# Nanobody against an Acidiferrobacter DUF302 domain-containing protein

Target, DUF302 domain-containing protein: MRRTAVMRRFLIGAAFALGTVGTCYAHNPLNAIQGPHIDLDKTIIKVPLAKGVSPKSALQAMKIEADTVNMKYVGDLQLSKQLKNMGIKSGVLTVYEFCSPPIAHLMVDADPAFAAYLPCRITMVAAGGRVWLEMLNLNMIIDGAHLKGKLRTQALRVRDDLDSILWAGAKGNW

Starting nanobody, numbered sequentially along the chain: QVQLVESGGGLVQAEGSLRLSCLVSGDVFGKYDKGWYRQAPGKQREFVARIYTSGYIIYADSVRGRFTISKDNSKKTLYLQMGSLQPEDTAVYYCRLNPEVDYWGQGTQVTVSS

Everything reported here, structures and outcomes alike, was computed by a structure prediction model, and none of it has been tested at the bench.

## CDR2 and the CDR3 tip, over Glu65 and Trp167

Round 1 combined R50K, P99F, E100V and V101I. In the starting nanobody, Arg50 in CDR2 formed a salt bridge with the target's Glu65 and a hydrogen bond to its Ser164. In CDR3, Pro99 and Glu100 lay against the target's Trp167, with Glu100 uncomfortably near the acidic Asp163. The backbones of Pro99 and Val101 hydrogen-bonded to Lys171. Together, the swaps were predicted to render the binder far less potent at binding the target, so the start remained the baseline. The model found no reliable placement for the variant. Lysine keeps arginine's charge but has fewer hydrogen-bonding groups, which may have weakened the hold on Glu65 and Ser164, though four swaps at once leave the cause open.

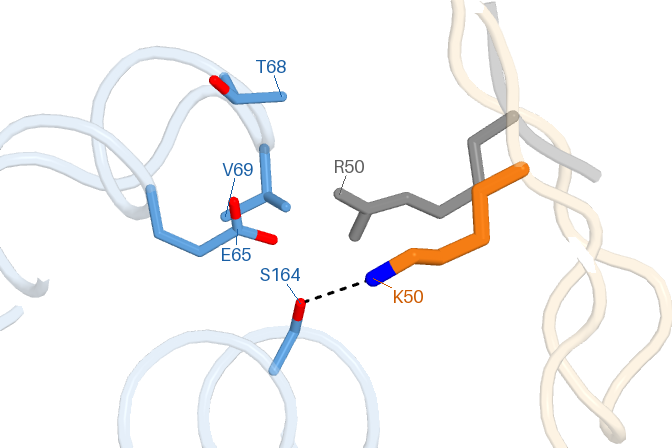
R50K in close-up, with the old side chain in gray, the new one in orange and the target's Glu65, Thr68, Val69 and Ser164 in blue. The close-ups each come from a single predicted structure, whose polar contacts are dashed; the text follows the consensus of the predictions, so the two can differ.

Round 2 tried Y56H, I58Y and E100R. Tyr56, in CDR2, packed against the target's Arg157. Ile58, also in CDR2, covered Thr68 and Val69, while Glu100 sat between Trp167 and Asp163. According to the prediction, this set made the binder worse at holding the target, and the baseline stood. His56 still packed on Arg157. Tyr58 hydrogen-bonded to the backbone of Val69 and to Arg157 and Asp161, and Arg100 gained a salt bridge with Asp163. On paper these are good contacts, and they do not explain the drop.

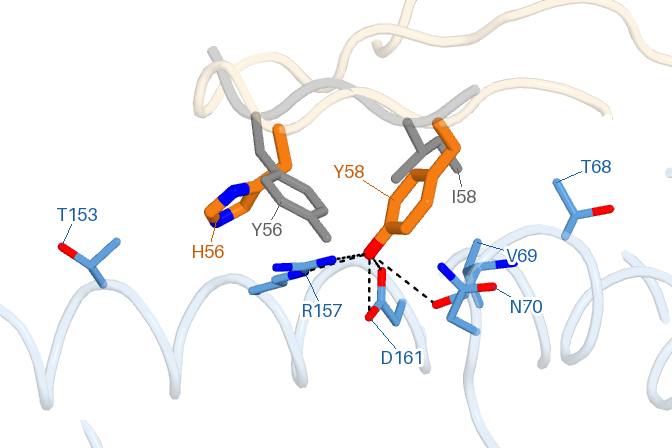
I58Y and Y56H in close-up, with the target's Thr68, Val69, Asn70, Thr153, Arg157 and Asp161.

Round 3 brought R50K back, now with I58F and E100K. The residues replaced were again Arg50 on Glu65 and Ser164, Ile58 on Thr68 and Val69, and Glu100 beside Trp167 and Asp163. With these swaps, binding was predicted to come out far weaker than for the baseline, which was kept. No dependable pose emerged, so there were no new contacts to read. The loss of arginine's extra hydrogen-bonding capacity at position 50 may have contributed, but the round does not isolate it.

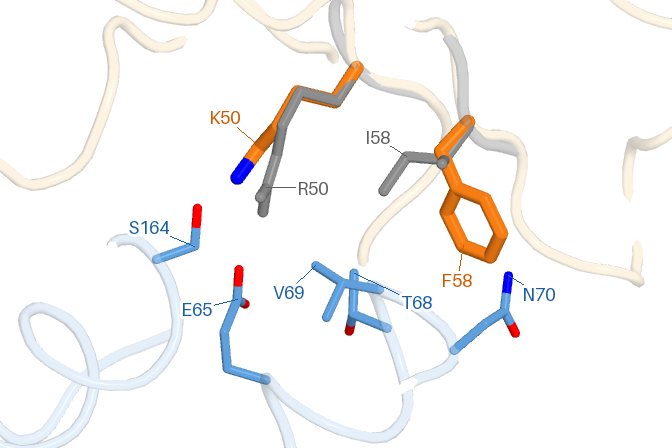
I58F and R50K laid onto the earlier design's pose, with the target's Glu65, Thr68, Val69, Asn70 and Ser164.

## The Arg157 face and the Asn173 end

Round 4 made Y56E, R96Y and P99E. Tyr56 packed on the target's Arg157. Arg96, in CDR3, hydrogen-bonded to Asn173 and to the backbone of Trp174, and Pro99 touched Trp167 and Lys171. The trio was predicted to render the binder far less potent, leaving the baseline unchanged. The model could not settle on a binding pose. Glu56 should attract Arg157, but the target's Asp160 and Asp161 are close by, and their repulsion may have cancelled that benefit.

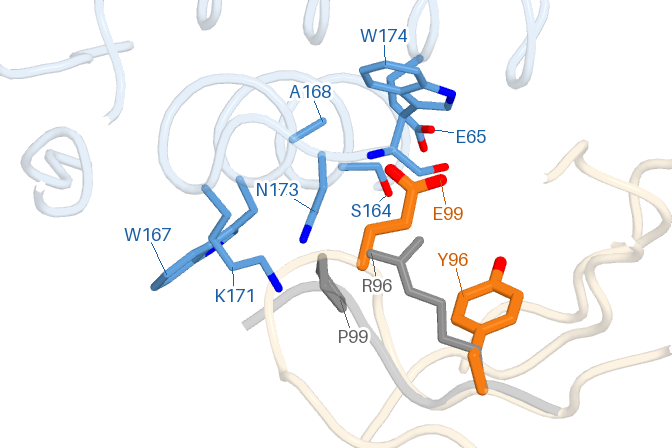
P99E and R96Y laid onto the earlier design's pose, with the target's Glu65, Ser164, Trp167, Ala168, Lys171, Asn173 and Trp174.

Round 5 stayed within CDR2, with Y52L, S54E and Y56S. Tyr52 hydrogen-bonded to the target's Asp161, Ser54 only grazed Asp160, and Tyr56 packed on Arg157. According to the prediction, the three swaps made the binder much worse at holding the target, and the baseline held. The variant had no trustworthy pose. One plausible reason is charge, since Glu54 would bring an acid towards the acidic Asp160.

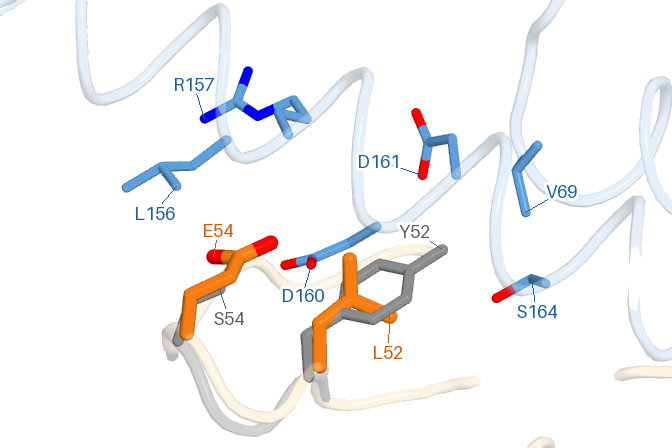
Y52L and S54E laid onto the earlier design's pose, with the target's Val69, Leu156, Arg157, Asp160, Asp161 and Ser164.

Round 6 spread across both loops: Y56E, I58M, R96L and V101D. The old residues were Tyr56 on the target's Arg157, Ile58 on Thr68 and Val69, Arg96 on Asn173 and the Trp174 backbone, and Val101, whose own backbone bonded to Lys171. Binding was predicted to come out far weaker than for the baseline, which stayed in place. Again the model gave no settled pose. Leucine's side chain cannot form hydrogen bonds, so the contacts made by Arg96 were probably lost, although the other swaps may matter as much.

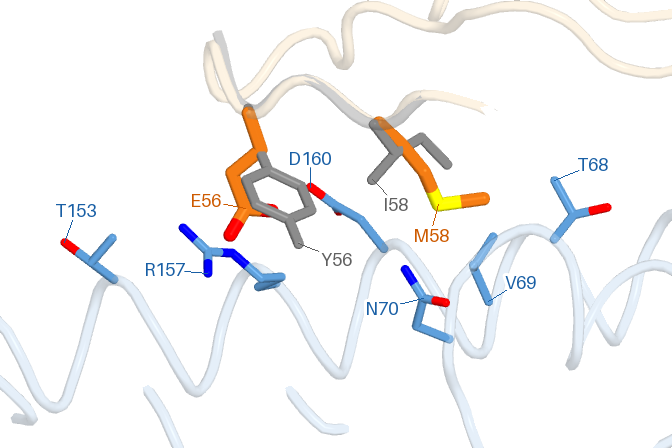
I58M and Y56E laid onto the earlier design's pose, with the target's Thr68, Val69, Asn70, Thr153, Arg157 and Asp160.

## Both loops, from Thr68 to Trp174

Round 7 joined R50K, Y52F, I58T and R96T. These replaced the Arg50 contacts with the target's Glu65 and Ser164, the Tyr52 hydrogen bond to Asp161, the Ile58 packing on Thr68 and Val69, and the Arg96 hydrogen bonds at Asn173 and Trp174. The set was predicted to render the binder far less potent, so the baseline did not move. No pose could be relied on. Threonine is smaller and more polar than isoleucine, so it may cover Val69 less well, but that is only one candidate among four.

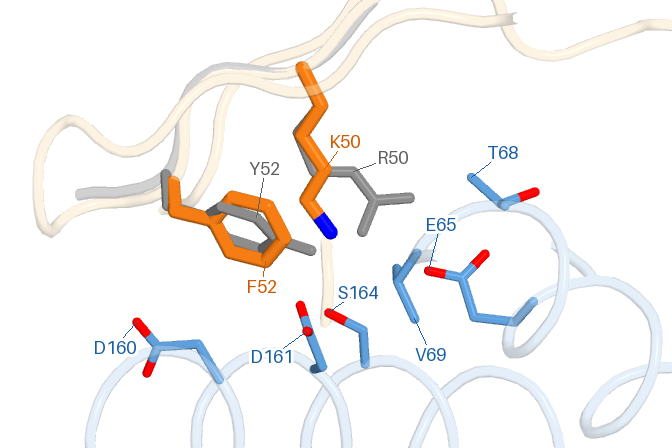
Y52F and R50K laid onto the earlier design's pose, with the target's Glu65, Thr68, Val69, Asp160, Asp161 and Ser164.

Round 8 tested Y56H, R96N, P99E and V101F. Tyr56 had packed on the target's Arg157, Arg96 had bonded to Asn173 and the Trp174 backbone, and Pro99 and Val101 had both offered backbone hydrogen bonds to Lys171, with Pro99 also against Trp167. According to the prediction, the combination made the binder much worse at holding the target, and the baseline was retained. The placement was too uncertain to interpret. Asparagine is shorter than arginine and uncharged, so it may not have reached the same partners.

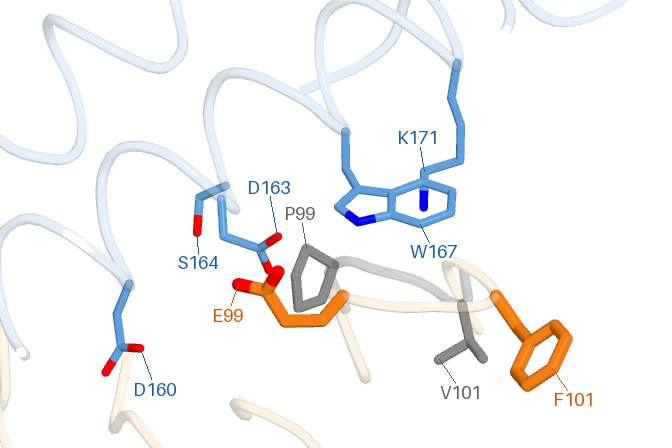
P99E and V101F laid onto the earlier design's pose, with the target's Asp160, Asp163, Ser164, Trp167 and Lys171.

Round 9 paired two CDR2 swaps, Y52R and S54F, with R96I in CDR3. Tyr52 bonded to the target's Asp161, Ser54 lay at the edge of Asp160, and Arg96 held Asn173 and the Trp174 backbone. With all three, binding was predicted to come out far weaker than for the baseline, which continued. There was no confident placement. Arg52 might have been expected to suit the nearby acids, but isoleucine at 96 cannot hydrogen-bond through its side chain, and that may have cost more.

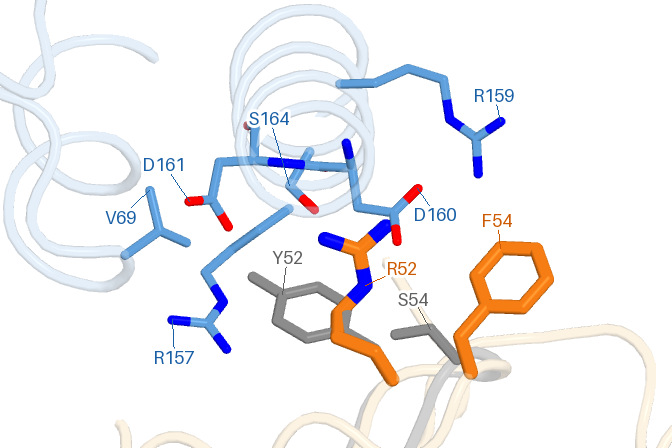
Y52R and S54F laid onto the earlier design's pose, with the target's Val69, Arg157, Arg159, Asp160, Asp161 and Ser164.

## The Val69 edge and the Lys171 contact

Round 10 combined I58Y, N98Q and P99G. Ile58 covered the target's Thr68 and Val69, Asn98 in CDR3 had no lasting contact, and Pro99 met Trp167 and Lys171. The swaps were predicted to render the binder more potent at binding the target, and this design became the new baseline. Tyr58 packed on Val69 and hydrogen-bonded to its backbone and to Asp161. Gln98 came just within reach of Glu65, and Gly99 kept its backbone bond to Lys171. The unchanged Tyr56 gained a hydrogen bond to Arg157. Glycine's small size may have eased crowding near Trp167, though no swap was tested alone.

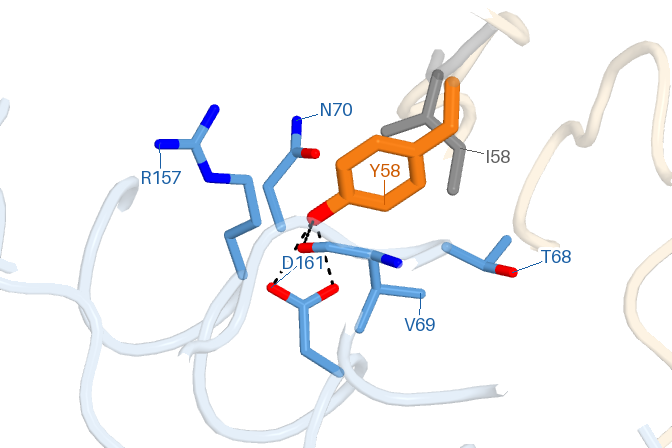
I58Y in close-up, with the target's Thr68, Val69, Asn70, Arg157 and Asp161.

Round 11 started from that design with Y52F, Y56R, Y58I and E100R. Tyr52 packed on the target's Asp160 and bonded to Asp161, Tyr56 bonded to and packed on Arg157, Tyr58 held Val69 and Asp161, and Glu100 lay on Trp167. According to the prediction, the four swaps made the binder better at holding the target, and they were carried forward. Phe52 made only light contact. Arg56 formed a salt bridge with Asp161 despite sitting beside the like-charged Arg157. Ile58 packed on Thr68 and Val69, and Arg100 stayed on Trp167. Elsewhere, the binder's Arg45 gained a hydrogen bond to Asn173 as Arg96 lost its own. Nonpolar Ile58 probably suits Val69, but its share of the gain is unknown.

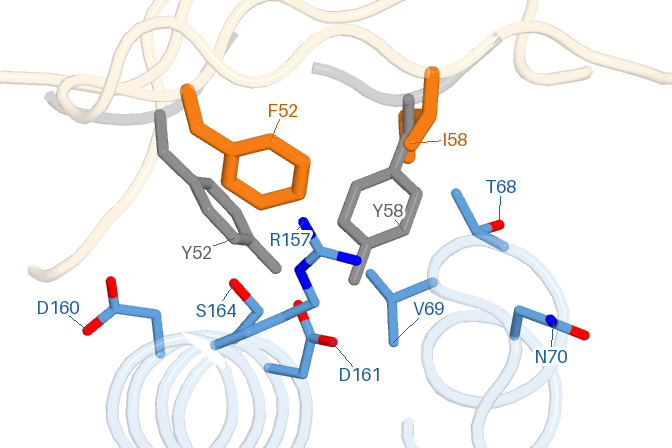
Y58I and Y52F in close-up, with the target's Thr68, Val69, Asn70, Arg157, Asp160, Asp161 and Ser164.

Round 12 worked along CDR3 with Q98L, G99M and R100E. Gln98 scarcely reached the target's Glu65, Gly99 gave its backbone bond to Lys171, and Arg100 packed on Trp167. With these swaps, binding was predicted to come out weaker than for the baseline, which was kept. Leu98 touched nothing steadily. Met99 packed on Ser164 and Trp167 but lost the bond to Lys171, while Glu100 stayed on Trp167 and made a backbone bond to Lys171 instead. Methionine's bulk, where glycine had been, may have disturbed the loop.

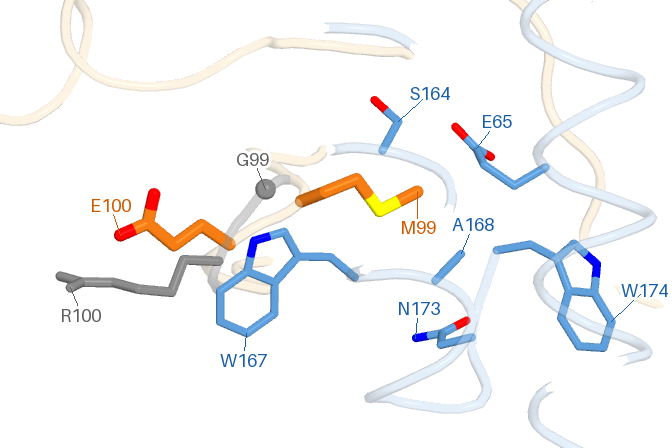
G99M and R100E in close-up, with the target's Glu65, Ser164, Trp167, Ala168, Asn173 and Trp174.

Round 13 made R56Y, R100E and V101R. Arg56 was bridged to the target's Asp161 but crowded Arg157, Arg100 packed on Trp167, and Val101 gave a backbone bond to Lys171. The trio was predicted to render the binder more potent, and it became the new baseline. Tyr56 packed on Arg157 and Asp161 and hydrogen-bonded to the latter. Glu100 remained on Trp167, and Arg101 only brushed Lys171. Phe52 now packed on Asp160 and Ser54 bonded to it, while the framework residues Tyr37 and Arg45 lost their contacts with Trp174 and Asn173. Removing a positive charge from beside Arg157 may have helped.

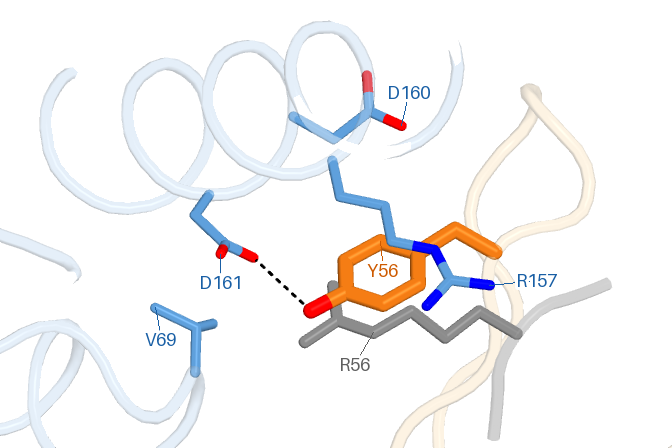
R56Y in close-up, with the target's Val69, Arg157, Asp160 and Asp161.

## CDR2 against Asp160, Asp161 and Arg157

Round 14 changed four CDR2 residues: F52H, S54D, Y56L and I58R. Phe52 and Ser54 both contacted the target's Asp160, Tyr56 engaged Arg157 and Asp161, and Ile58 packed on Val69. According to the prediction, this made the binder much worse at holding the target, so the baseline survived. No firm pose was found. Asp54 would set one acid against another at Asp160, a likely contributor.

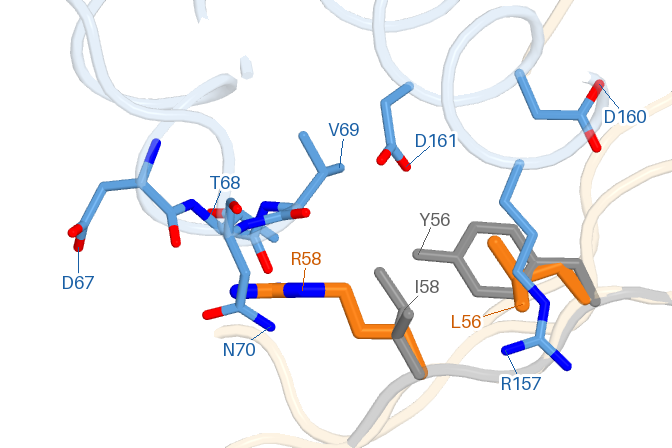
Y56L and I58R laid onto the earlier design's pose, with the target's Asp67, Thr68, Val69, Asn70, Arg157, Asp160 and Asp161.

Round 15 tried S54T, Y56R, Q98N and G99P. Ser54 bonded to the target's Asp160, Tyr56 engaged Arg157 and Asp161, Gln98 skimmed Glu65 and Ser164, and the Gly99 backbone bonded to Lys171. Binding was predicted to come out far weaker than for the baseline, which was kept. Thr54 made only slight contact, and Asn98 made none that lasted. Arg56 regained its bridge to Asp161, and Pro99 packed on Trp167 without the bond to Lys171. Tyr37 returned to Trp174, but Phe52 left Asp160. The renewed positive charge next to Arg157 may be part of the cost.

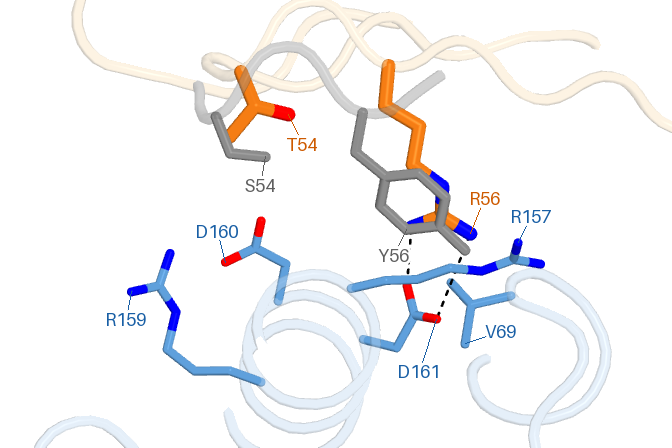
Y56R and S54T in close-up, with the target's Val69, Arg157, Arg159, Asp160 and Asp161.

Round 16 made F52H, Y56Q and I58V. Phe52 packed on the target's Asp160, Tyr56 on Arg157 and Asp161, and Ile58 on Val69. The swaps were predicted to render the binder far less potent, and the baseline stayed. The model offered no reliable pose. Glutamine has no aromatic ring to lay against Arg157, which may have mattered.

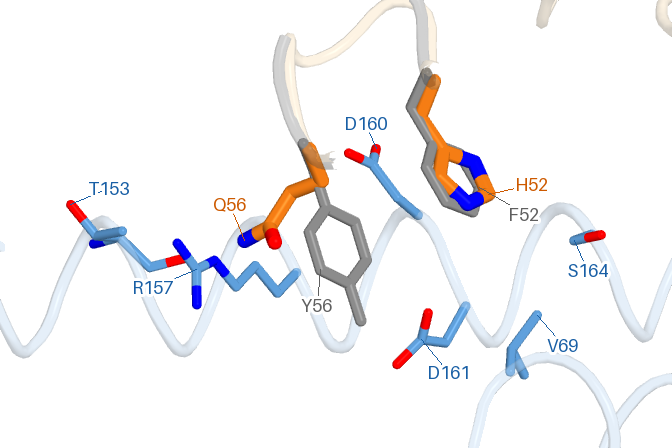
Y56Q and F52H laid onto the earlier design's pose, with the target's Val69, Thr153, Arg157, Asp160, Asp161 and Ser164.

## The assembled interface

The best design was the one from round 13, predicted to bind far better than the start. It differs from the start by Y52F, N98Q, P99G and V101R; positions 56, 58 and 100 had returned to their original residues.

Best design: QVQLVESGGGLVQAEGSLRLSCLVSGDVFGKYDKGWYRQAPGKQREFVARIFTSGYIIYADSVRGRFTISKDNSKKTLYLQMGSLQPEDTAVYYCRLQGERDYWGQGTQVTVSS

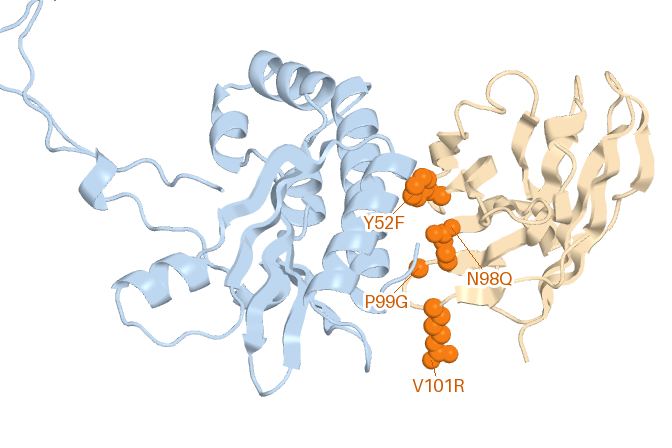
The whole final complex, with the target in pale blue, the binder in pale orange and the side chains that differ from the start as orange spheres.

## What this target wants from a binder

The predictions favor arginine at position 50, where it meets the target's Glu65 and Ser164. Every set containing lysine there fell far behind, though never with lysine alone. Arginine at 96 also looks worth keeping: tyrosine, leucine, threonine, asparagine and isoleucine all appeared in sets that failed badly, even though the final pose shows Arg96 near the like-charged Lys171 rather than bonded to Asn173.

Along the Arg157, Asp160 and Asp161 surface, the predictions favor an aromatic residue at 52, a small polar serine at 54 and tyrosine at 56. Acids at 54 are best avoided beside Asp160. Arginine at 56 was tolerated in one improved design, but tyrosine replaced it in a better one. Isoleucine at 58 suits Val69; tyrosine there gave mixed results.

At the CDR3 tip, glycine at 99 is favored over bulkier residues, perhaps because it leaves room while its backbone reaches Lys171. Glutamate at 100 can pack on Trp167, as arginine can, so its charge seems less decisive. Arg101 came with an improvement but makes little contact, so its value is unproven. Asp102, never varied, pairs with Lys171 and Asn173 and is a sensible residue to leave alone.